Interviewer: The target is beta-hydroxyacyl-ACP dehydratase from Pandoraea: MTATSHRWPPIGELLPHRAPMLLIDAVTAHDANSICVQATPDMHGWYADAQGDMPVHIVIELMAQAIAAHEALTRRLSGLPPAPGVLLGTRRLEATVTSLPGGRPVSVHATCVLRDDTGNGAYDCHVESDGESVVTATLKVHQPKDFSAFLLEHLT

The starting design is a 78-residue minibinder: MYVYEYIALFLFVPKSLLVGGTLKIPVEVVDEIVEITVDEDGEATVKSKKVKVTVQVVPEGDNLWVLIFIRIPNEDDN

Modelled complex:
């Protein structure tokens, strides 16, 4: 095993996502309530528009992956096994842009502002591009006790 | 400044659980049930009336990532 120079584990050890769904490059900061990750929109990614840019609605997935990384790293540092998936909803996403430029790194910040013991929580999230906040949202999170049973209630 | 309203549901599920079934997502704010089917080729079919729905399906082994973005109309859309 080769020791790394990073403070935190490689993102592939924290998230189940793989290429091409893994959109996060690395964790850059973490504490009990917050995380910062770096992401670089892929000009040729499955989400890329005609200009090679990431449409702003895909930022919800960036934020979701940042939240998942926060949860996973918090559990790992506490010696806990990985937890099941997270359901997300937002009612309002505000942006100064309609897309993020492909090939330009961004920082995704997520701060836990609510967590109860029934699996509900909320994160205040924003994305910084060139030092400016360009997208903000509050994402609600829910981790059902039995995720497969939850899905089956919505299948026919 | 652009303001968007979304309901997003991101799933990572076995193909065997989802393919051939219909996923029904209630959208209470507009009193609609959005219906999504995913076929064996990973193609999604959406049935919706009041909302715009985008679905991305990304296979990973025996599993599927299914990203569902339901755009809620607001007054600026009119």
């Amino acid at each position: 095993m080769t020791a790394t120079s990073h403070r935190w584990p490689p993102i592939g050890e924290l998230l189940p996502h793989r290429a091409p769904m893994l959109l996060i490059d690395a964790v850059t900061a973490h504490d009990a309530n917050s995380i910062c990750v770096q992401a670089t929109p892929d000009m040729h990614g499955w989400y890329a528009d005609a200009q090679g840019d990431m449409p702003v609605h895909i930022v919800i997935e960036l934020m979701a992956q940042a939240i998942a990384a926060h949860e996973a790293l918090t559990r790992r540092l506490s010696g806990l096994p990985p937890a099941p998936g997270v359901l997300l909803g937002t009612r309002r996403l505000e942006a100064t842009v309609t897309s993020l430029p492909g090939g330009r790194p961004v920082s995704v910040h997520a701060t836990c502002v609510l967590r109860d013991d029934t699996g509900n929580g909320a994160y205040d999230c924003h994305v910084e591009s060139d030092g400016e906040s360009v997208v903000t949202a509050t994402l609600k999170v829910h981790q059902p006790k039995d995720f497969s049973a939850f899905l089956l209630e919505h299948l026919t | 400044m652009y303001v968007y309203e979304y309901i997003a549901l991101f799933l990572f599920v076995p193909k065997s659980l989802l393919v051939g079934g219909t996923l029904k997502i209630p959208v209470e704010v507009v009193d609609e049930i959005v219906e999504i089917t995913v076929d064996e080729d990973g193609e999604a079919t959406v049935k919706s009336k009041k909302v715009k729905v985008t679905v991305q399906v990304v296979p990973e082994g025996d599993n599927l990532w299914v990203l569902i973005f339901i755009r809620i109309p607001n007054e600026d859309d009119n």

How does it sit?

Designer: Its first strand pairs with the target strand around Leu93, and its second meets the target's tail near His154. Later strands cover target Met21, Trp46 and the helix bearing His57. All structures and outcomes here are computed, not measured. Each variant is compared with the parent, the best design so far.

Interviewer: Binder Tyr4 touches target Val56 and Leu93, pairing backbones with the latter. What does Y4V do?

Designer: The swap is computed to be unfavorable. No reliable pose emerges, but valine may be too short to cover that hydrophobic patch.

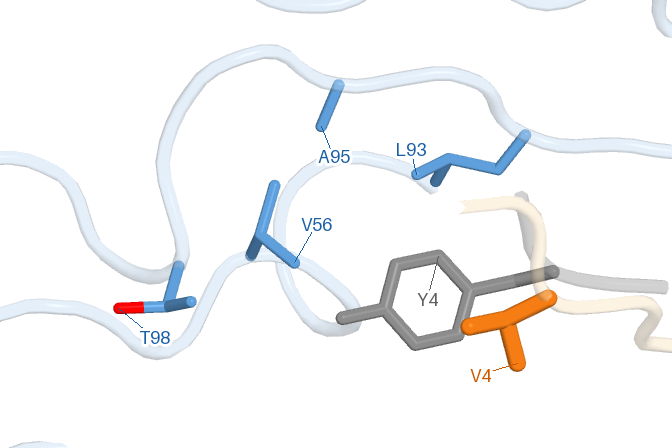
Y4V, with the old side chain gray, the new orange, and target Val56, Leu93 and Ala95 blue. Dashes in these pictures mark polar contacts in a single prediction; the text follows the consensus of the predictions, so the two can differ.

Interviewer: What about Y6N with L23S? Binder Tyr6 rests on target His57 and Ile60, and binder Leu23 on target His154 and Leu155.

Designer: The modelled interaction gets weaker, and placement is uncertain. Small polar residues probably sacrifice packing, though either swap could be responsible.

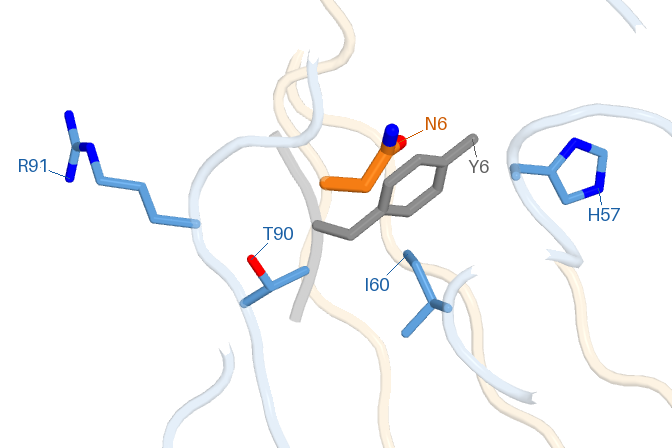
Y6N beside target His57 and Ile60.

Interviewer: Binder Thr22 makes a backbone hydrogen bond with target Thr156, and binder Gln56 touches target Trp46. And T22I with Q56M?

Designer: The prediction hardly moves. Methionine adds target Ile58, while isoleucine has no lasting contact, so gain and loss may cancel.

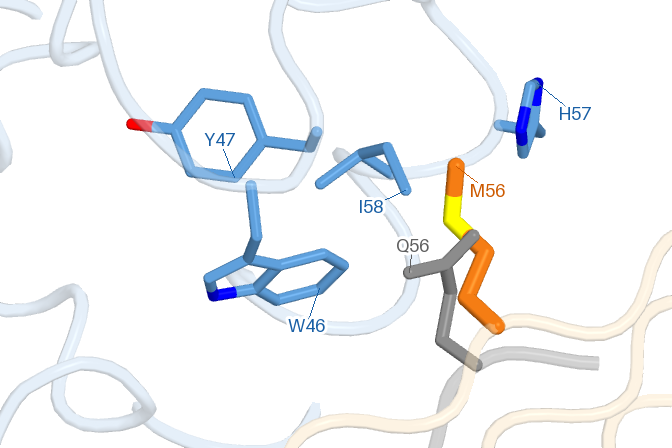
Q56M near target Trp46 and Ile58.

Interviewer: How does Y4W fare, replacing the tyrosine against target Val56 and Leu93?

Designer: It is computed to be neutral. Tryptophan keeps those contacts and the backbone pairing. Given the valine result, a large ring seems useful here.

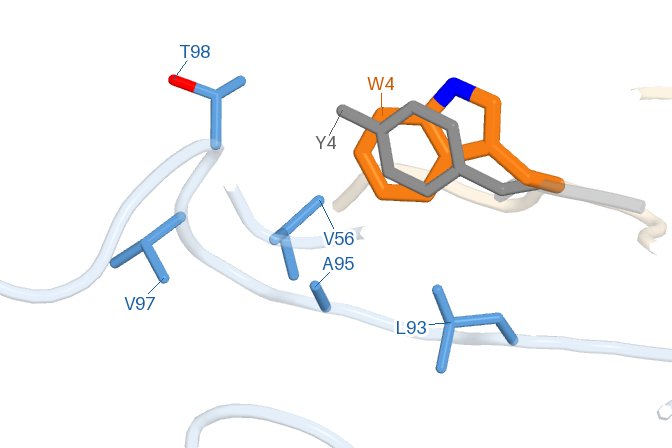
Y4W beside target Val56 and Leu93.

Interviewer: Binder Ile7 grazes target Thr90, and binder Leu23 meets target His154 and Leu155. What follows from I7R with L23V?

Designer: Modelled strength stays similar. Arginine only skims the surface, and valine retains target Leu155. Backbone bonds to the target's tail disappear, suggesting they are dispensable here.

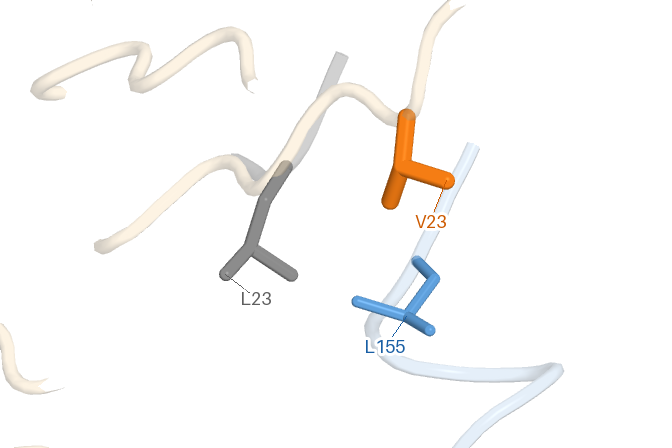
L23V near target Leu155, with the old binder overlaid on the new pose.

Interviewer: L23P changes that same leucine, while L67K replaces one against target Met21, Trp46 and Glu61. The result?

Designer: The pair is computed to be unfavorable, without a dependable pose. Proline may distort the strand, or lysine may bury its charge among hydrophobic groups.

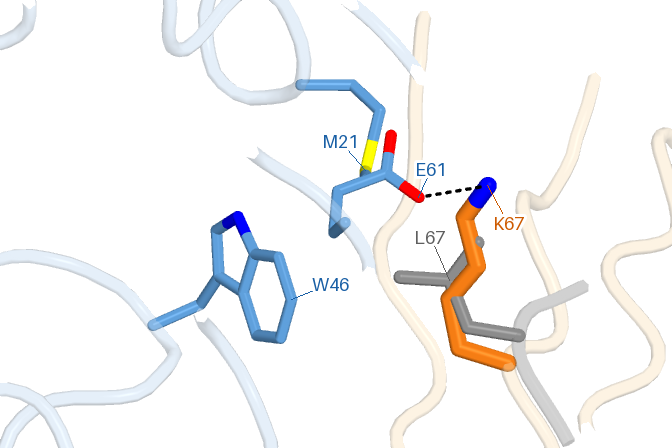
L67K among target Met21, Trp46 and Glu61.

Interviewer: And G21L with P26H? The glycine brushes target Thr156, and the proline target His154.

Designer: The modelled interaction holds level. Leucine reaches target Leu155 and histidine finds no steady partner, so extra packing at the tail apparently offers little.

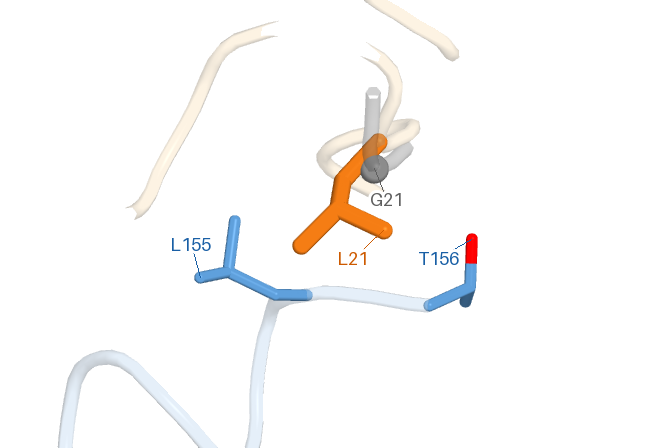
G21L beside target Leu155 and Thr156.

Interviewer: Binder Glu5 lies against target Arg91, while binder Ala8 just reaches target Ile60, Leu88 and Gly89. What of E5Y with A8D?

Designer: Together they are computed to be neutral. Tyrosine hydrogen-bonds to target Arg92, and aspartate forms a salt bridge with target Arg91. Lost contacts at the tail may offset those gains.

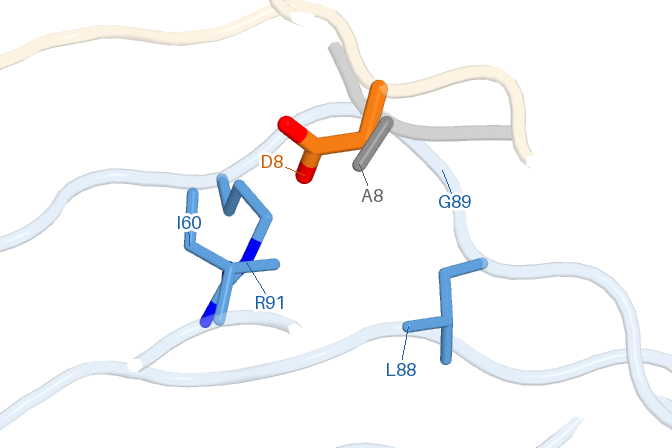
A8D near target Ile60 and Arg91.

Interviewer: Binder Leu18 lightly touches target Leu155. Does L18E matter?

Designer: There is little predicted change. Glutamate makes no stable contact and some neighboring tail contacts drop away, again suggesting a tolerant region.

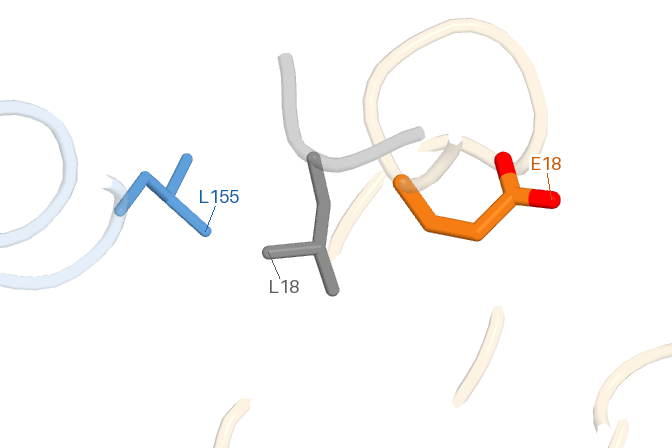
L18E near target Leu155.

Interviewer: Suppose Y6N, at target His57 and Ile60, comes with E60L, replacing a glutamate against target Arg18?

Designer: The modelled interaction weakens, leaving no trustworthy pose. Both variants containing Y6N suffer, which points toward the tyrosine without isolating it.

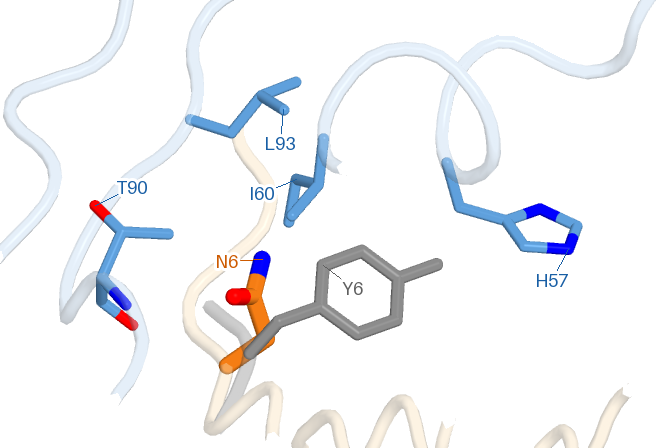
Y6N with target His57, Ile60 and Leu93.

Interviewer: L11Y and P26A replace residues that graze target Leu151 and His154, respectively. What happens?

Designer: They come out about even in the prediction. Tyrosine settles against target His154, alanine has no steady contact, and binder Val13 leaves target Leu151. This may simply trade peripheral contacts.

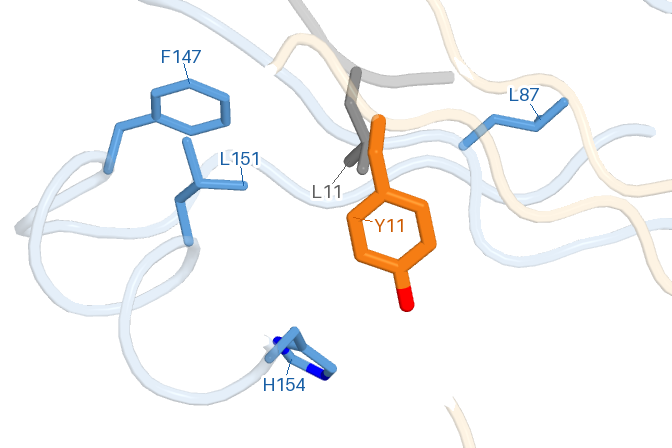
L11Y near target Leu151 and His154.

Interviewer: What about L23I with Q56Y? The leucine lies on target His154 and Leu155, the glutamine on target Trp46.

Designer: The modelled interaction gets much stronger, and this variant becomes the parent. Binder Tyr56 packs against target Trp46, Tyr47 and Ile58 and hydrogen-bonds to His57. Binder Ile23 keeps only target Leu155, while binder Tyr6 gains a backbone bond with target Arg91. A ring with a hydroxyl plausibly suits that aromatic patch and its histidine, although neither swap appears alone.

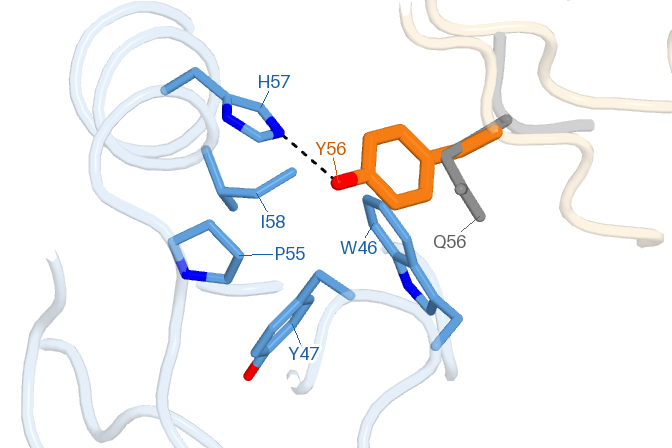
Q56Y among target Trp46, Tyr47, His57 and Ile58.

Interviewer: Binder Tyr6 now contacts target His57, Ile60 and Arg91, and binder Leu17 touches target Leu155. How do Y6Q and L17M compare?

Designer: They are computed to be strongly unfavorable. Methionine preserves its contact, but glutamine keeps only target Ile60, losing His57 and the backbone bond. The missing ring is the likelier cause.

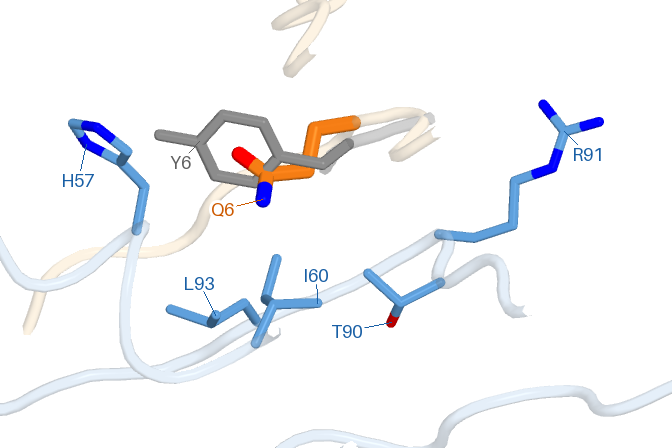
Y6Q beside target His57, Ile60 and Arg91.

Interviewer: Binder Phe10 sits against target Ile60 and Glu61. What does F10K bring?

Designer: This swap is computed to be favorable and is carried forward. Lysine forms a salt bridge with target Glu61, hydrogen-bonds to His17 and touches Met21. Its amine probably satisfies polar groups that phenylalanine could only cover.

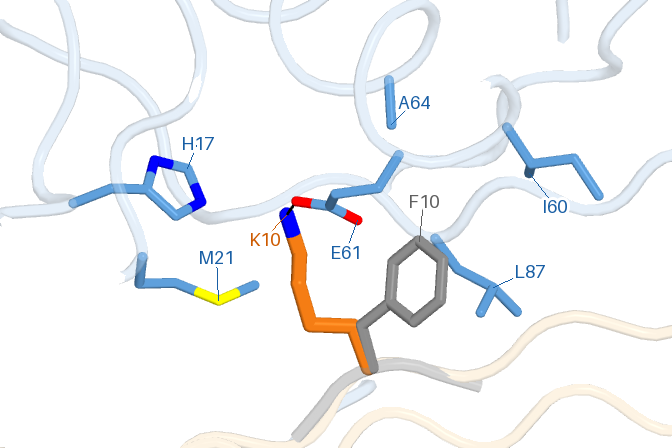
F10K among target His17, Met21, Ile60 and Glu61.

Interviewer: In this parent, binder Glu5 skims target Arg91 and Arg92, and binder Gly21 has no steady partner. And E5L with G21R?

Designer: The modelled interaction gets stronger, so both join the parent. Leucine lies against target Arg92, while the new arginine only brushes target Thr156. Binder Val3 gains target Glu94, and binder Lys24 pairs backbones with target His154. Leucine may suit the aliphatic part of the target arginine, but the credit cannot be divided.

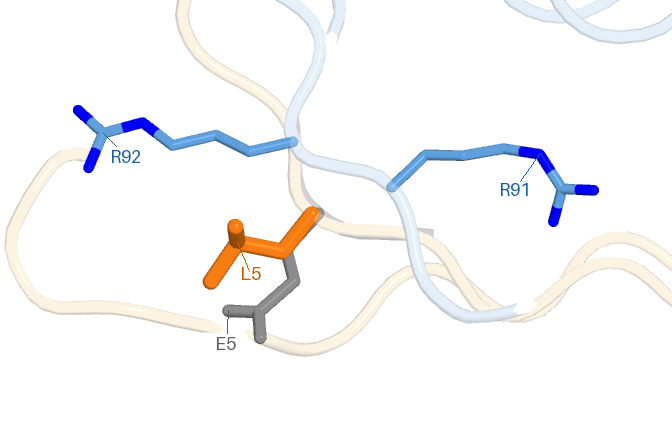
E5L beside target Arg91 and Arg92.

Interviewer: Binder Trp65 covers target His17 and Met21. What happens with W65V?

Designer: It is computed to be unfavorable. Valine retains target Met21 but loses His17, and backbone bonds to the tail go too. Despite some new packing elsewhere, it probably cannot replace the broad ring.

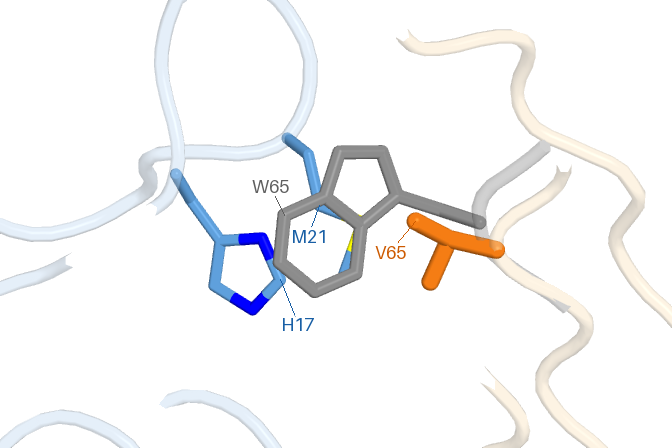
W65V beside target His17 and Met21.

Interviewer: Which design comes out best overall?

Designer: The one carrying E5L, F10K, G21R, L23I and Q56Y, with a confidently modelled interface and a far stronger predicted interaction than the start: MYVYLYIALKLFVPKSLLVGRTIKIPVEVVDEIVEITVDEDGEATVKSKKVKVTVYVVPEGDNLWVLIFIRIPNEDDN

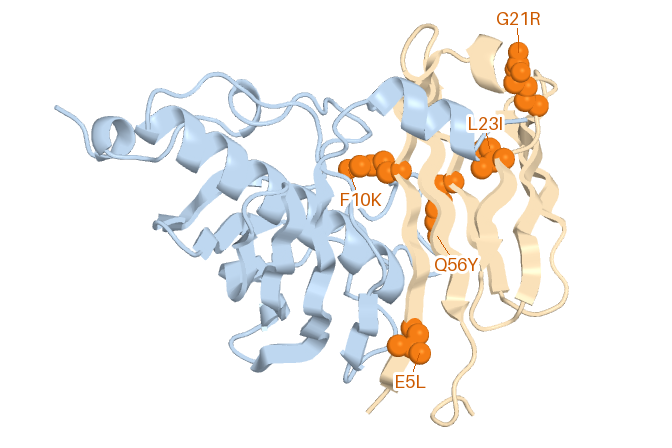
The final complex, with the target pale blue, the binder pale orange and side chains changed from the start as orange spheres.

Interviewer: So what does this target want from a binder?

Designer: The predictions favor a strand whose positions 2, 4 and 6 pair with the backbone of target Ala95, Leu93 and Arg91. Along that binder strand, they favor a large aromatic at 4, tyrosine at 6, lysine at 10 facing target Glu61, and possibly leucine at 5. On the binder's later strands, they favor Tyr56 against the aromatic patch and Trp65 over target His17 and Met21, with binder Leu67 and Phe69 supplying further packing.

They argue against valine at binder position 4 or 65 and, less directly, against small polar residues at 6. Serine or proline at 23 and lysine at 67 are suspect, though seen only in paired swaps. Contacts with the target's tail often shift with little predicted effect.